# Changing a nanobody against a Tdi1 domain protein

The target was a T6SS immunity protein Tdi1 C-terminal domain-containing protein from Mucilaginibacter, and the binder was a 126-residue nanobody (VHH).

Target sequence: MDYYLDELIINLNGINAAGLMDTWLWLIKDFKEILMISKLGDLFFIGYDDCIYWLATDMCDLSKVADDKQEFYSFLNDDEKVDNWFMPQLLKELEDACIYLGDHQVYSYKKMPVLGGEYTVNNLKPVDVKIHFEFIGIIGEQIKDLPNGTNVKIKIVD

Starting nanobody: EVQLQASGGGLVQAGGSLRLSCAASGRTSYGNVIAWFRQAPGKEREFVTAIRKIGNSTSYTDSVKGRFTISRDNAKNTVYLEMNSLKPEDTAVYYCATAPRAYGGGAVRAIHAQYWGQGTQVTVSS

Predicted starting complex, target first:
Amino acid sequence: MDYYLDELIINLNGINAAGLMDTWLWLIKDFKEILMISKLGDLFFIGYDDCIYWLATDMCDLSKVADDKQEFYSFLNDDEKVDNWFMPQLLKELEDACIYLGDHQVYSYKKMPVLGGEYTVNNLKPVDVKIHFEFIGIIGEQIKDLPNGTNVKIKIVD
Amino acid sequence: EVQLQASGGGLVQAGGSLRLSCAASGRTSYGNVIAWFRQAPGKEREFVTAIRKIGNSTSYTDSVKGRFTISRDNAKNTVYLEMNSLKPEDTAVYYCATAPRAYGGGAVRAIHAQYWGQGTQVTVSS
Repeated sequence: MDYYLDELIINLNGINAAGLMDTWLWLIKDFKEILMISKLGDLFFIGYDDCIYWLATDMCDLSKVADDKQEFYSFLNDDEKVDNWFMPQLLKELEDACIYLGDHQVYSYKKMPVLGGEYTVNNLKPVDVKIHFEFIGIIGEQIKDLPNGTNVKIKIVD
Repeated sequence: EVQLQASGGGLVQAGGSLRLSCAASGRTSYGNVIAWFRQAPGKEREFVTAIRKIGNSTSYTDSVKGRFTISRDNAKNTVYLEMNSLKPEDTAVYYCATAPRAYGGGAVRAIHAQYWGQGTQVTVSS
């Protein structure tokens, strides 16, 4: 069963995107414009080289996924790529549990997978998209150089 | 809550074959990638091969391409690794692991794997 793209991404209308990536400058060096934001809070963006990049906020991982927009949109017809990027089965589980997104919200991990959090309904909650990216960018910078399996104490200041 | 059980290791002579199994139990709505890693004495754990639950996509590290074949039996919830033309350099403890996704080139980094099976020793004599 194929998913429509609108079921996998959030509506950006009315979002003030200014400063959205401010806490990610330690990782993102070549950000031209937002292409889309997934319901799980990942960013697909266009760089100044016209390539399409995927910021996966679960692991704070940045990778190139296409050489241009046309190629990227063609990949959205590939069920394997859609499953890998958008995790539609997890989205279905969230909806089945009656956990819904409001306007400009994404499902954000209570405990990030990079820190050992699970990909389960119990570890996800709706969060404002700007808060999601701001918060995860701060955490990602603190842990960027830590070895796998390192225990860390993350302190969030009000 | 995913539990993985790897088995099938043993001692073989160079040029021989082994089949490893990784049986998975627990939650089925997650863990779309199952991967094999190996760790030789004194070395870091390295990626060997992965298979996605959806589709037939597989990936292999260069040193095993053409010799190793990963496959999946969804009815048994089990992943297999057929290892042929084994070399002494393949000697290692082999681990299976699950990850929700692959982040680049189809490989799985160990930091991205969330559930690990117990290892199974493979020893290839010269």

Numbering runs sequentially along each chain and follows no antibody scheme. The target site combined acidic residues (D42, D58, D61, E80, D83, E93) with nonpolar and aromatic ones (W54, A56, M59, M87, Y119). The nanobody's CDR1 and CDR2 loops lay mainly against the helical part, around target E80, N84 and E93, while CDR3 reached across the neighboring strands and loops.

None of these nanobodies was made or assayed; all structures and binding effects are predictions.

## Step 1: A102Q/G105D

Both changes lay in CDR3. A102 had hydrogen-bonded through its backbone to target N84, while G105 had no lasting contact.

The variant ranked better than the start and became the running best. Q102 kept the backbone bond and D105 found no steady partner, so the contacts did not explain the gain.

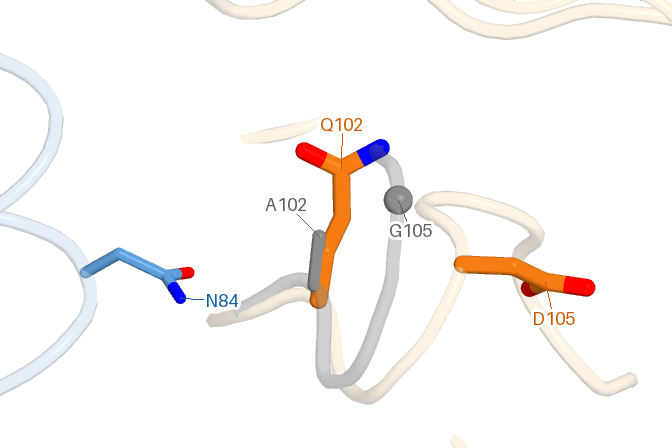
A102Q/G105D near target N84, with old side chains in gray, new ones in orange and target residues in blue. In every panel, a dashed line is a polar contact in that particular model; the text goes by what most predictions agree on, which may be fewer bonds.

## Step 2: H112T

H112 in CDR3, which had rested against target M59, became threonine.

Predicted binding was stronger, and the change was kept. T112 touched both M59 and Y119 of the target, and binder R109 and I111 also settled against M59. Binder I54 and R101 lost their packing with target D79 and D58, respectively. The smaller side chain probably let the loop fit more closely around the methionine.

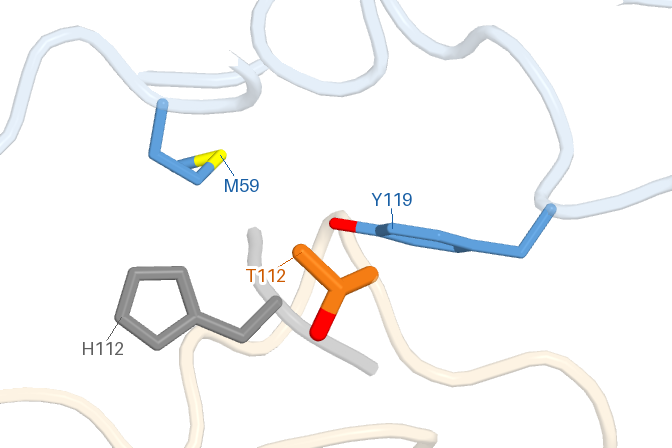
H112T beside target M59 and Y119.

## Step 3: S29K/R101I/Y103V

S29 in CDR1 had only grazed target E93. In CDR3, R101 had formed salt bridges with target D42 and D58, lain against W54 and M87, and hydrogen-bonded to the backbone of N84 and W85. Binder Y103 had covered target W54, A56, D58, M59 and D61, with hydrogen bonds to D58 and Y119.

The variant ranked far worse and was dropped. It could not be placed reliably on the target. Short nonpolar side chains cannot supply the polar bonds of arginine and tyrosine, a likely cause, although the three changes were not separated.

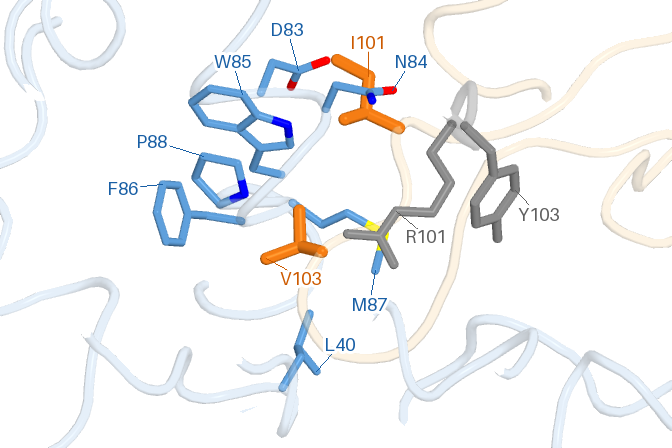
R101I/Y103V laid onto the earlier design's pose, near target L40, N84, W85 and M87.

## Step 4: I54S/A107V

I54 in CDR2 had leaned on target D83, and A107 in CDR3 had no regular partner.

The modelled interaction got stronger, and both changes were carried forward. S54 hydrogen-bonded to target E80, while target D83 lost its hydrogen bond with binder N32 and its salt bridge with binder R52. A hydroxyl may have suited this acidic surface better than a hydrocarbon. V107 made no steady contact, but an indirect contribution remained possible.

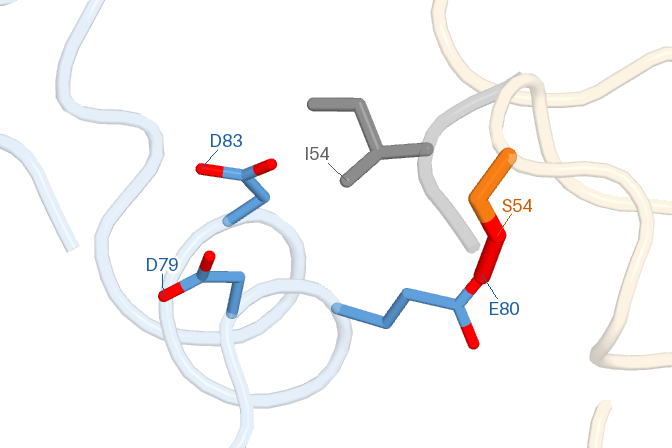
I54S beside target D79, E80 and D83.

## Step 5: Y30K

Y30 in CDR1 became lysine. The tyrosine had touched target M87 at the start, but had no persistent contact in the running best.

Predicted affinity was about the same, and the change was not kept. K30 also lacked a steady partner, which may explain its neutrality. Target E80 exchanged its hydrogen bond with binder S54 for bonds to the backbone of binder G55 and N56.

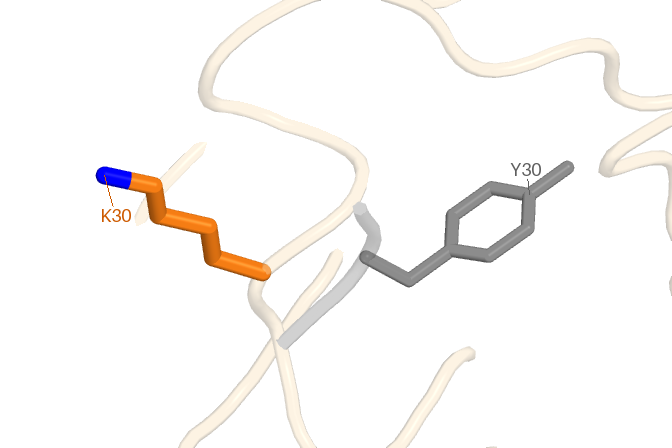
Y30K, with no target residue close enough to be drawn.

## Step 6: Y30K/G31I/N56G

Y30K returned with two other changes. In CDR1, neither Y30 nor G31 had engaged the target steadily, and N56 in CDR2 had just brushed target E80.

Predicted affinity was higher, making this the running best. K30 now formed a salt bridge with target E93, while I31 made no lasting contact. The backbone of binder G56 and S57 hydrogen-bonded to target E80, replacing the bond from binder S54. Glycine may have let CDR2 turn its backbone toward the carboxylate. Since Y30K alone had been neutral, the gain appeared to need at least one of its companions.

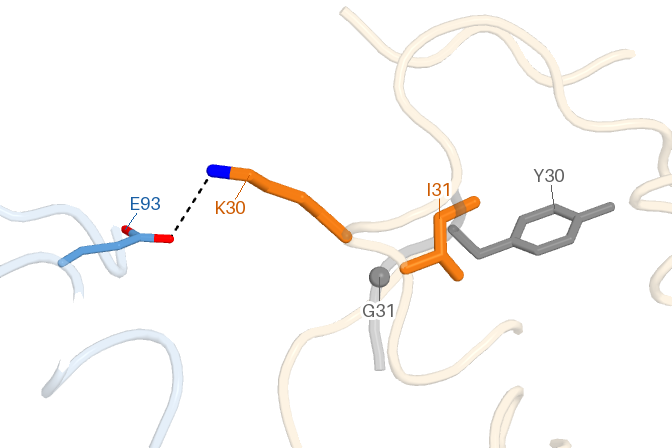
Y30K/G31I near target E93, with the old binder laid onto the new pose.

## Step 7: K30S/Q102P

K30 in CDR1 had paired with target E93, and the backbone of Q102 in CDR3 had bonded to target N84.

Predicted binding was far weaker, and the pair was rejected. No dependable model of the complex emerged. Proline restricts the backbone and lacks an amide hydrogen, so it may have disrupted a bond that alanine and glutamine both allowed. Losing the lysine's charge could also have contributed.

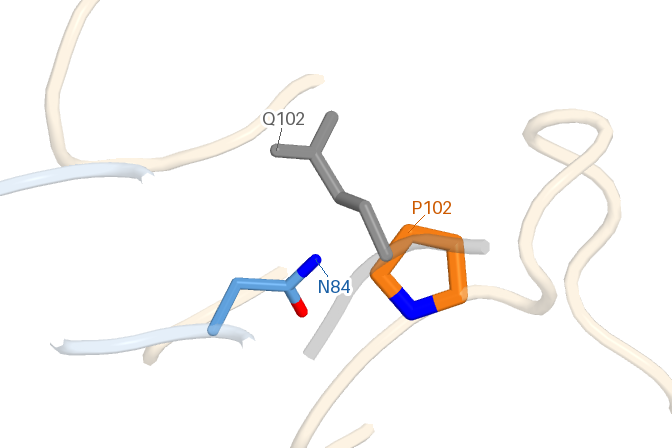
Q102P beside target N84.

## Step 8: S57N/R109L

S57 in CDR2 had hydrogen-bonded to target E80 through both backbone and side chain. R109 in CDR3, salt-bridged to target D61 at the start, lay against target M59 in the running best.

The variant ranked far worse and was set aside. N57 scarcely reached E80, while L109 still touched M59. The lost hydrogen bonds, the removal of positive charge near an acidic surface, or both could have been responsible.

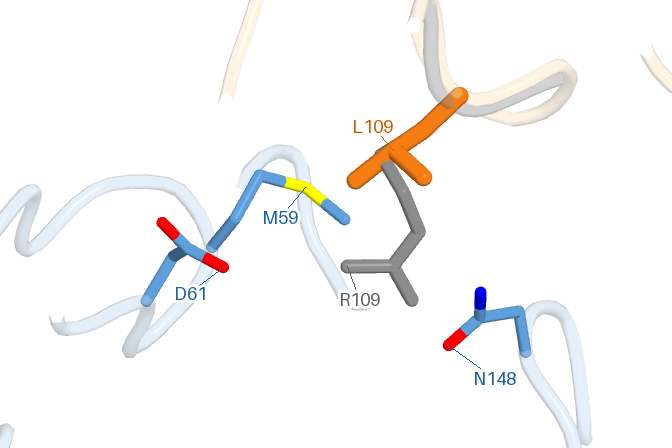
R109L near target M59, D61 and N148.

## Step 9: R52L/R109F

Two arginines became hydrophobic residues. R52 in CDR2 had contacted target E80 and N84, hydrogen-bonding to the latter, and R109 in CDR3 had rested on target M59.

The pair was predicted to weaken binding and was not kept. L52 retained E80 but lost N84, and F109 stayed on M59. Binder S54 gained packing and a hydrogen bond at E80 as binder S57 lost its side-chain bond, and binder R101 stopped packing against target D58. Nonpolar contact probably could not replace the arginines' charge and hydrogen bonding.

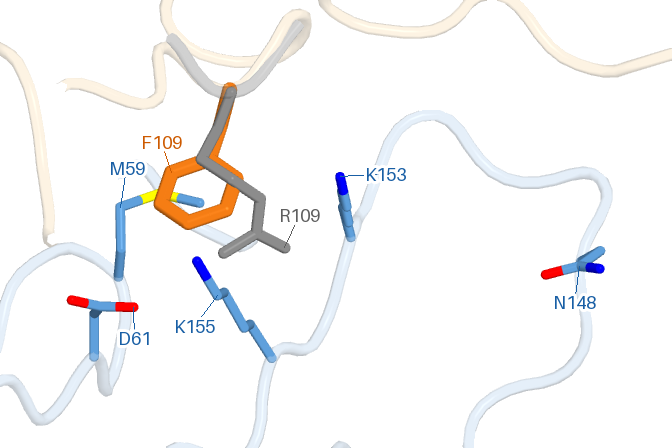
R109F near target M59, D61, N148, K153 and K155.

## Step 10: T112Q

T112 in CDR3, which had fitted against target M59 and Y119, became glutamine.

Predicted affinity was lower, so threonine stayed. Q112 lost M59 and only skimmed Y119. With both histidine and glutamine ranking below threonine, this position seemed to favor a compact side chain.

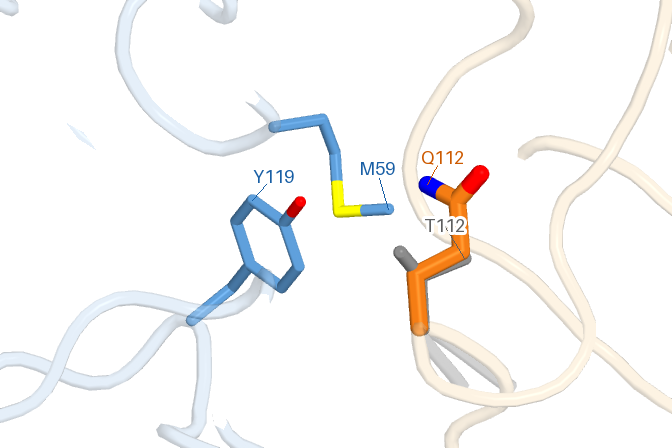
T112Q beside target M59 and Y119.

## Step 11: G55F/Y103D

G55 in CDR2 had made a backbone hydrogen bond to target E80. Y103 in CDR3 had spanned the target patch around W54 and M59, bonding to D58 and Y119.

The modelled interaction got weaker, and the running best stood. D103 put a negative charge close to target D61. F55 lay against target D79, E80 and D83, but binder G56 and S57 lost their backbone bonds to E80, and binder I111 left target M59. Binder R52 regained its salt bridge with target D83, and binder T112 reached target P113. Charge repulsion and the lost contacts probably outweighed these additions.

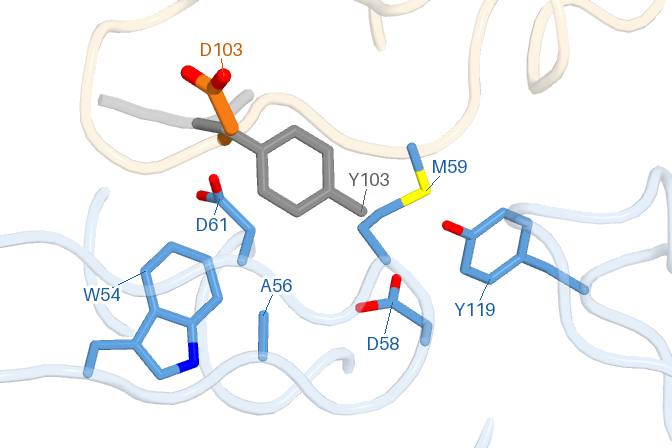
Y103D among target W54, A56, D58, M59, D61 and Y119.

## Step 12: Y103L/G104Y

These changes moved the tyrosine one place along CDR3. Y103 had supplied broad packing and bonds to target D58 and Y119, whereas G104 had made only glancing contact with target D61 and S63.

The variant ranked worse and was discarded. L103 touched only target M59 and D61, Y104 met target W54, S63 and V65, and binder I111 lost M59. The new ring apparently did not compensate for the old one, though replacing glycine may also have strained the loop.

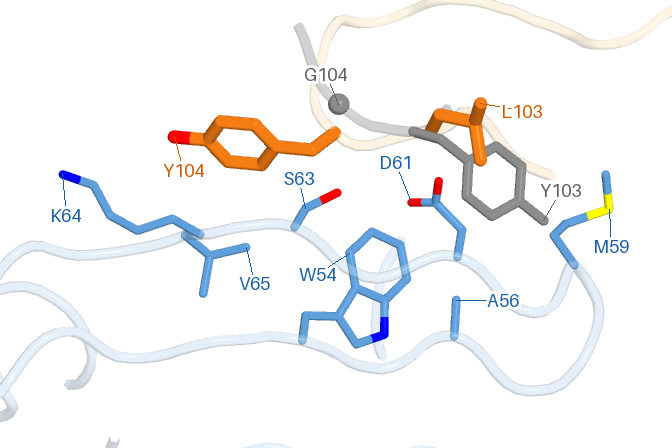
Y103L/G104Y near target W54, M59, D61, S63 and V65.

## Step 13: G56Y/Y103E

G56 in CDR2 had offered its backbone to target E80, and Y103 in CDR3 had occupied the target patch that included D58 and D61.

Predicted binding was weaker, and neither change was kept. E103 pressed against the like-charged D61, and Y56 found no stable contact. Target E80 bonded to binder S54 instead of S57, and binder I111 again lost target M59. As with aspartate, an acid at position 103 seemed poorly matched, but the rearranged CDR2 may have shared the cost.

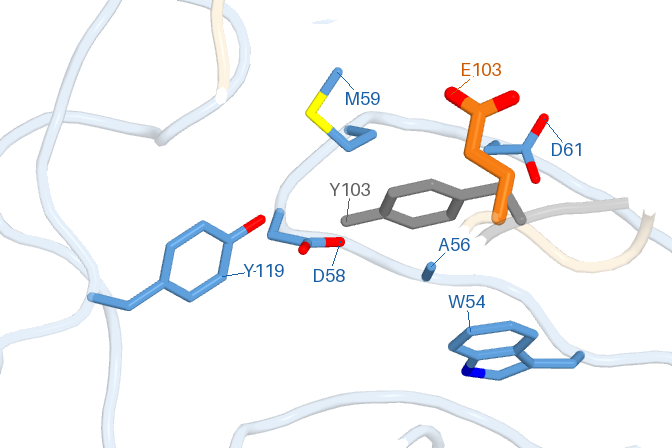
Y103E among target W54, A56, D58, M59, D61 and Y119.

## Step 14: R101L

R101 in CDR3 alone became leucine. It had bridged target D42 and D58, touched W54 and M87, and bonded to the backbone of N84 and W85.

Predicted affinity was far lower, and arginine stayed. The variant had no reliable binding position. This step isolated the importance of R101: leucine, like isoleucine earlier, presumably could not stand in for a guanidinium group that satisfied carboxylates and backbone carbonyls together.

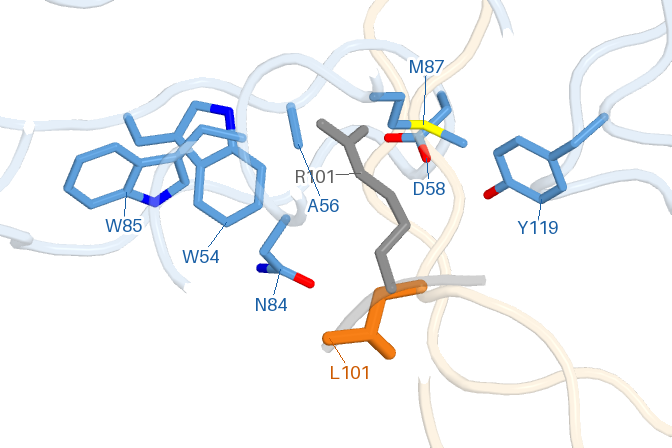
R101L laid onto the earlier design's pose, near target W54, D58, N84, W85 and M87.

## Step 15: S57D/R109L

S57 in CDR2, a hydrogen-bond partner of target E80, became aspartate. R109 in CDR3, which had lain on target M59, again became leucine.

The variant ranked worse and was not adopted. D57 sat against E80, bringing like charges together, while L109 kept the M59 contact. Repulsion was a plausible cost, but the contacts did not explain why neutral asparagine, paired with the same leucine, had brought a larger drop.

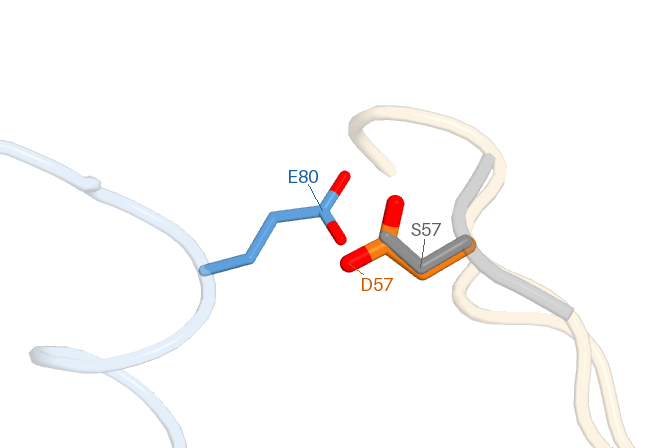
S57D beside target E80.

## The final design

The overall best came from step 6. It carried Y30K/G31I/I54S/N56G/A102Q/G105D/A107V/H112T, ranked far better than the start, and had a confidently predicted interface.

Final nanobody: EVQLQASGGGLVQAGGSLRLSCAASGRTSKINVIAWFRQAPGKEREFVTAIRKSGGSTSYTDSVKGRFTISRDNAKNTVYLEMNSLKPEDTAVYYCATAPRQYGDGVVRAITAQYWGQGTQVTVSS

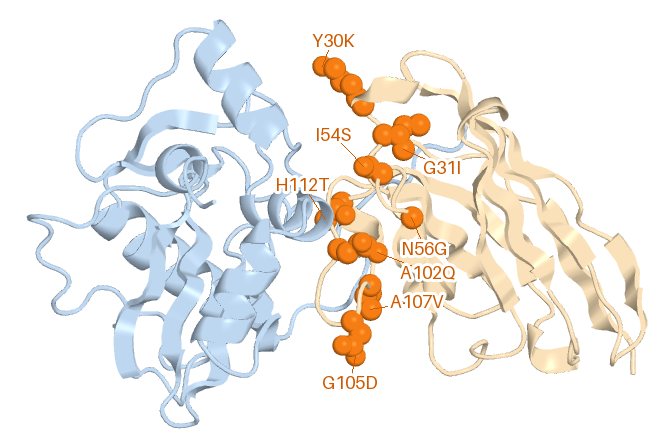
The final complex, with the target in pale blue, the binder in pale orange and side chains that differ from the start as orange spheres.

## What this target wants from a binder

The predictions favored an interface built on CDR3. Arginine at 101 joined target D42 and D58 to the nearby target backbone, and tyrosine at 103 combined broad packing with hydrogen bonds. Between them, position 102 offered its backbone to target N84. A compact threonine at 112 fitted target M59 and Y119, with binder R109 and I111 also gathered around M59.

In the other loops, the favored design had arginine at 52 against target N84, glycines at 55 and 56 and serine at 57 bonding to target E80, and lysine at 30 pairing with target E93. These preferences, like those at 102, 103 and 109, rested on combined changes and were less certain than those at 101 and 112.

The predictions disfavored nonpolar replacements for the interface arginines, acids facing target D61 or E80, and larger side chains at 112. Variants with proline at 102, or with aromatic rings in place of the glycines at 55, 56 or 104, also ranked worse.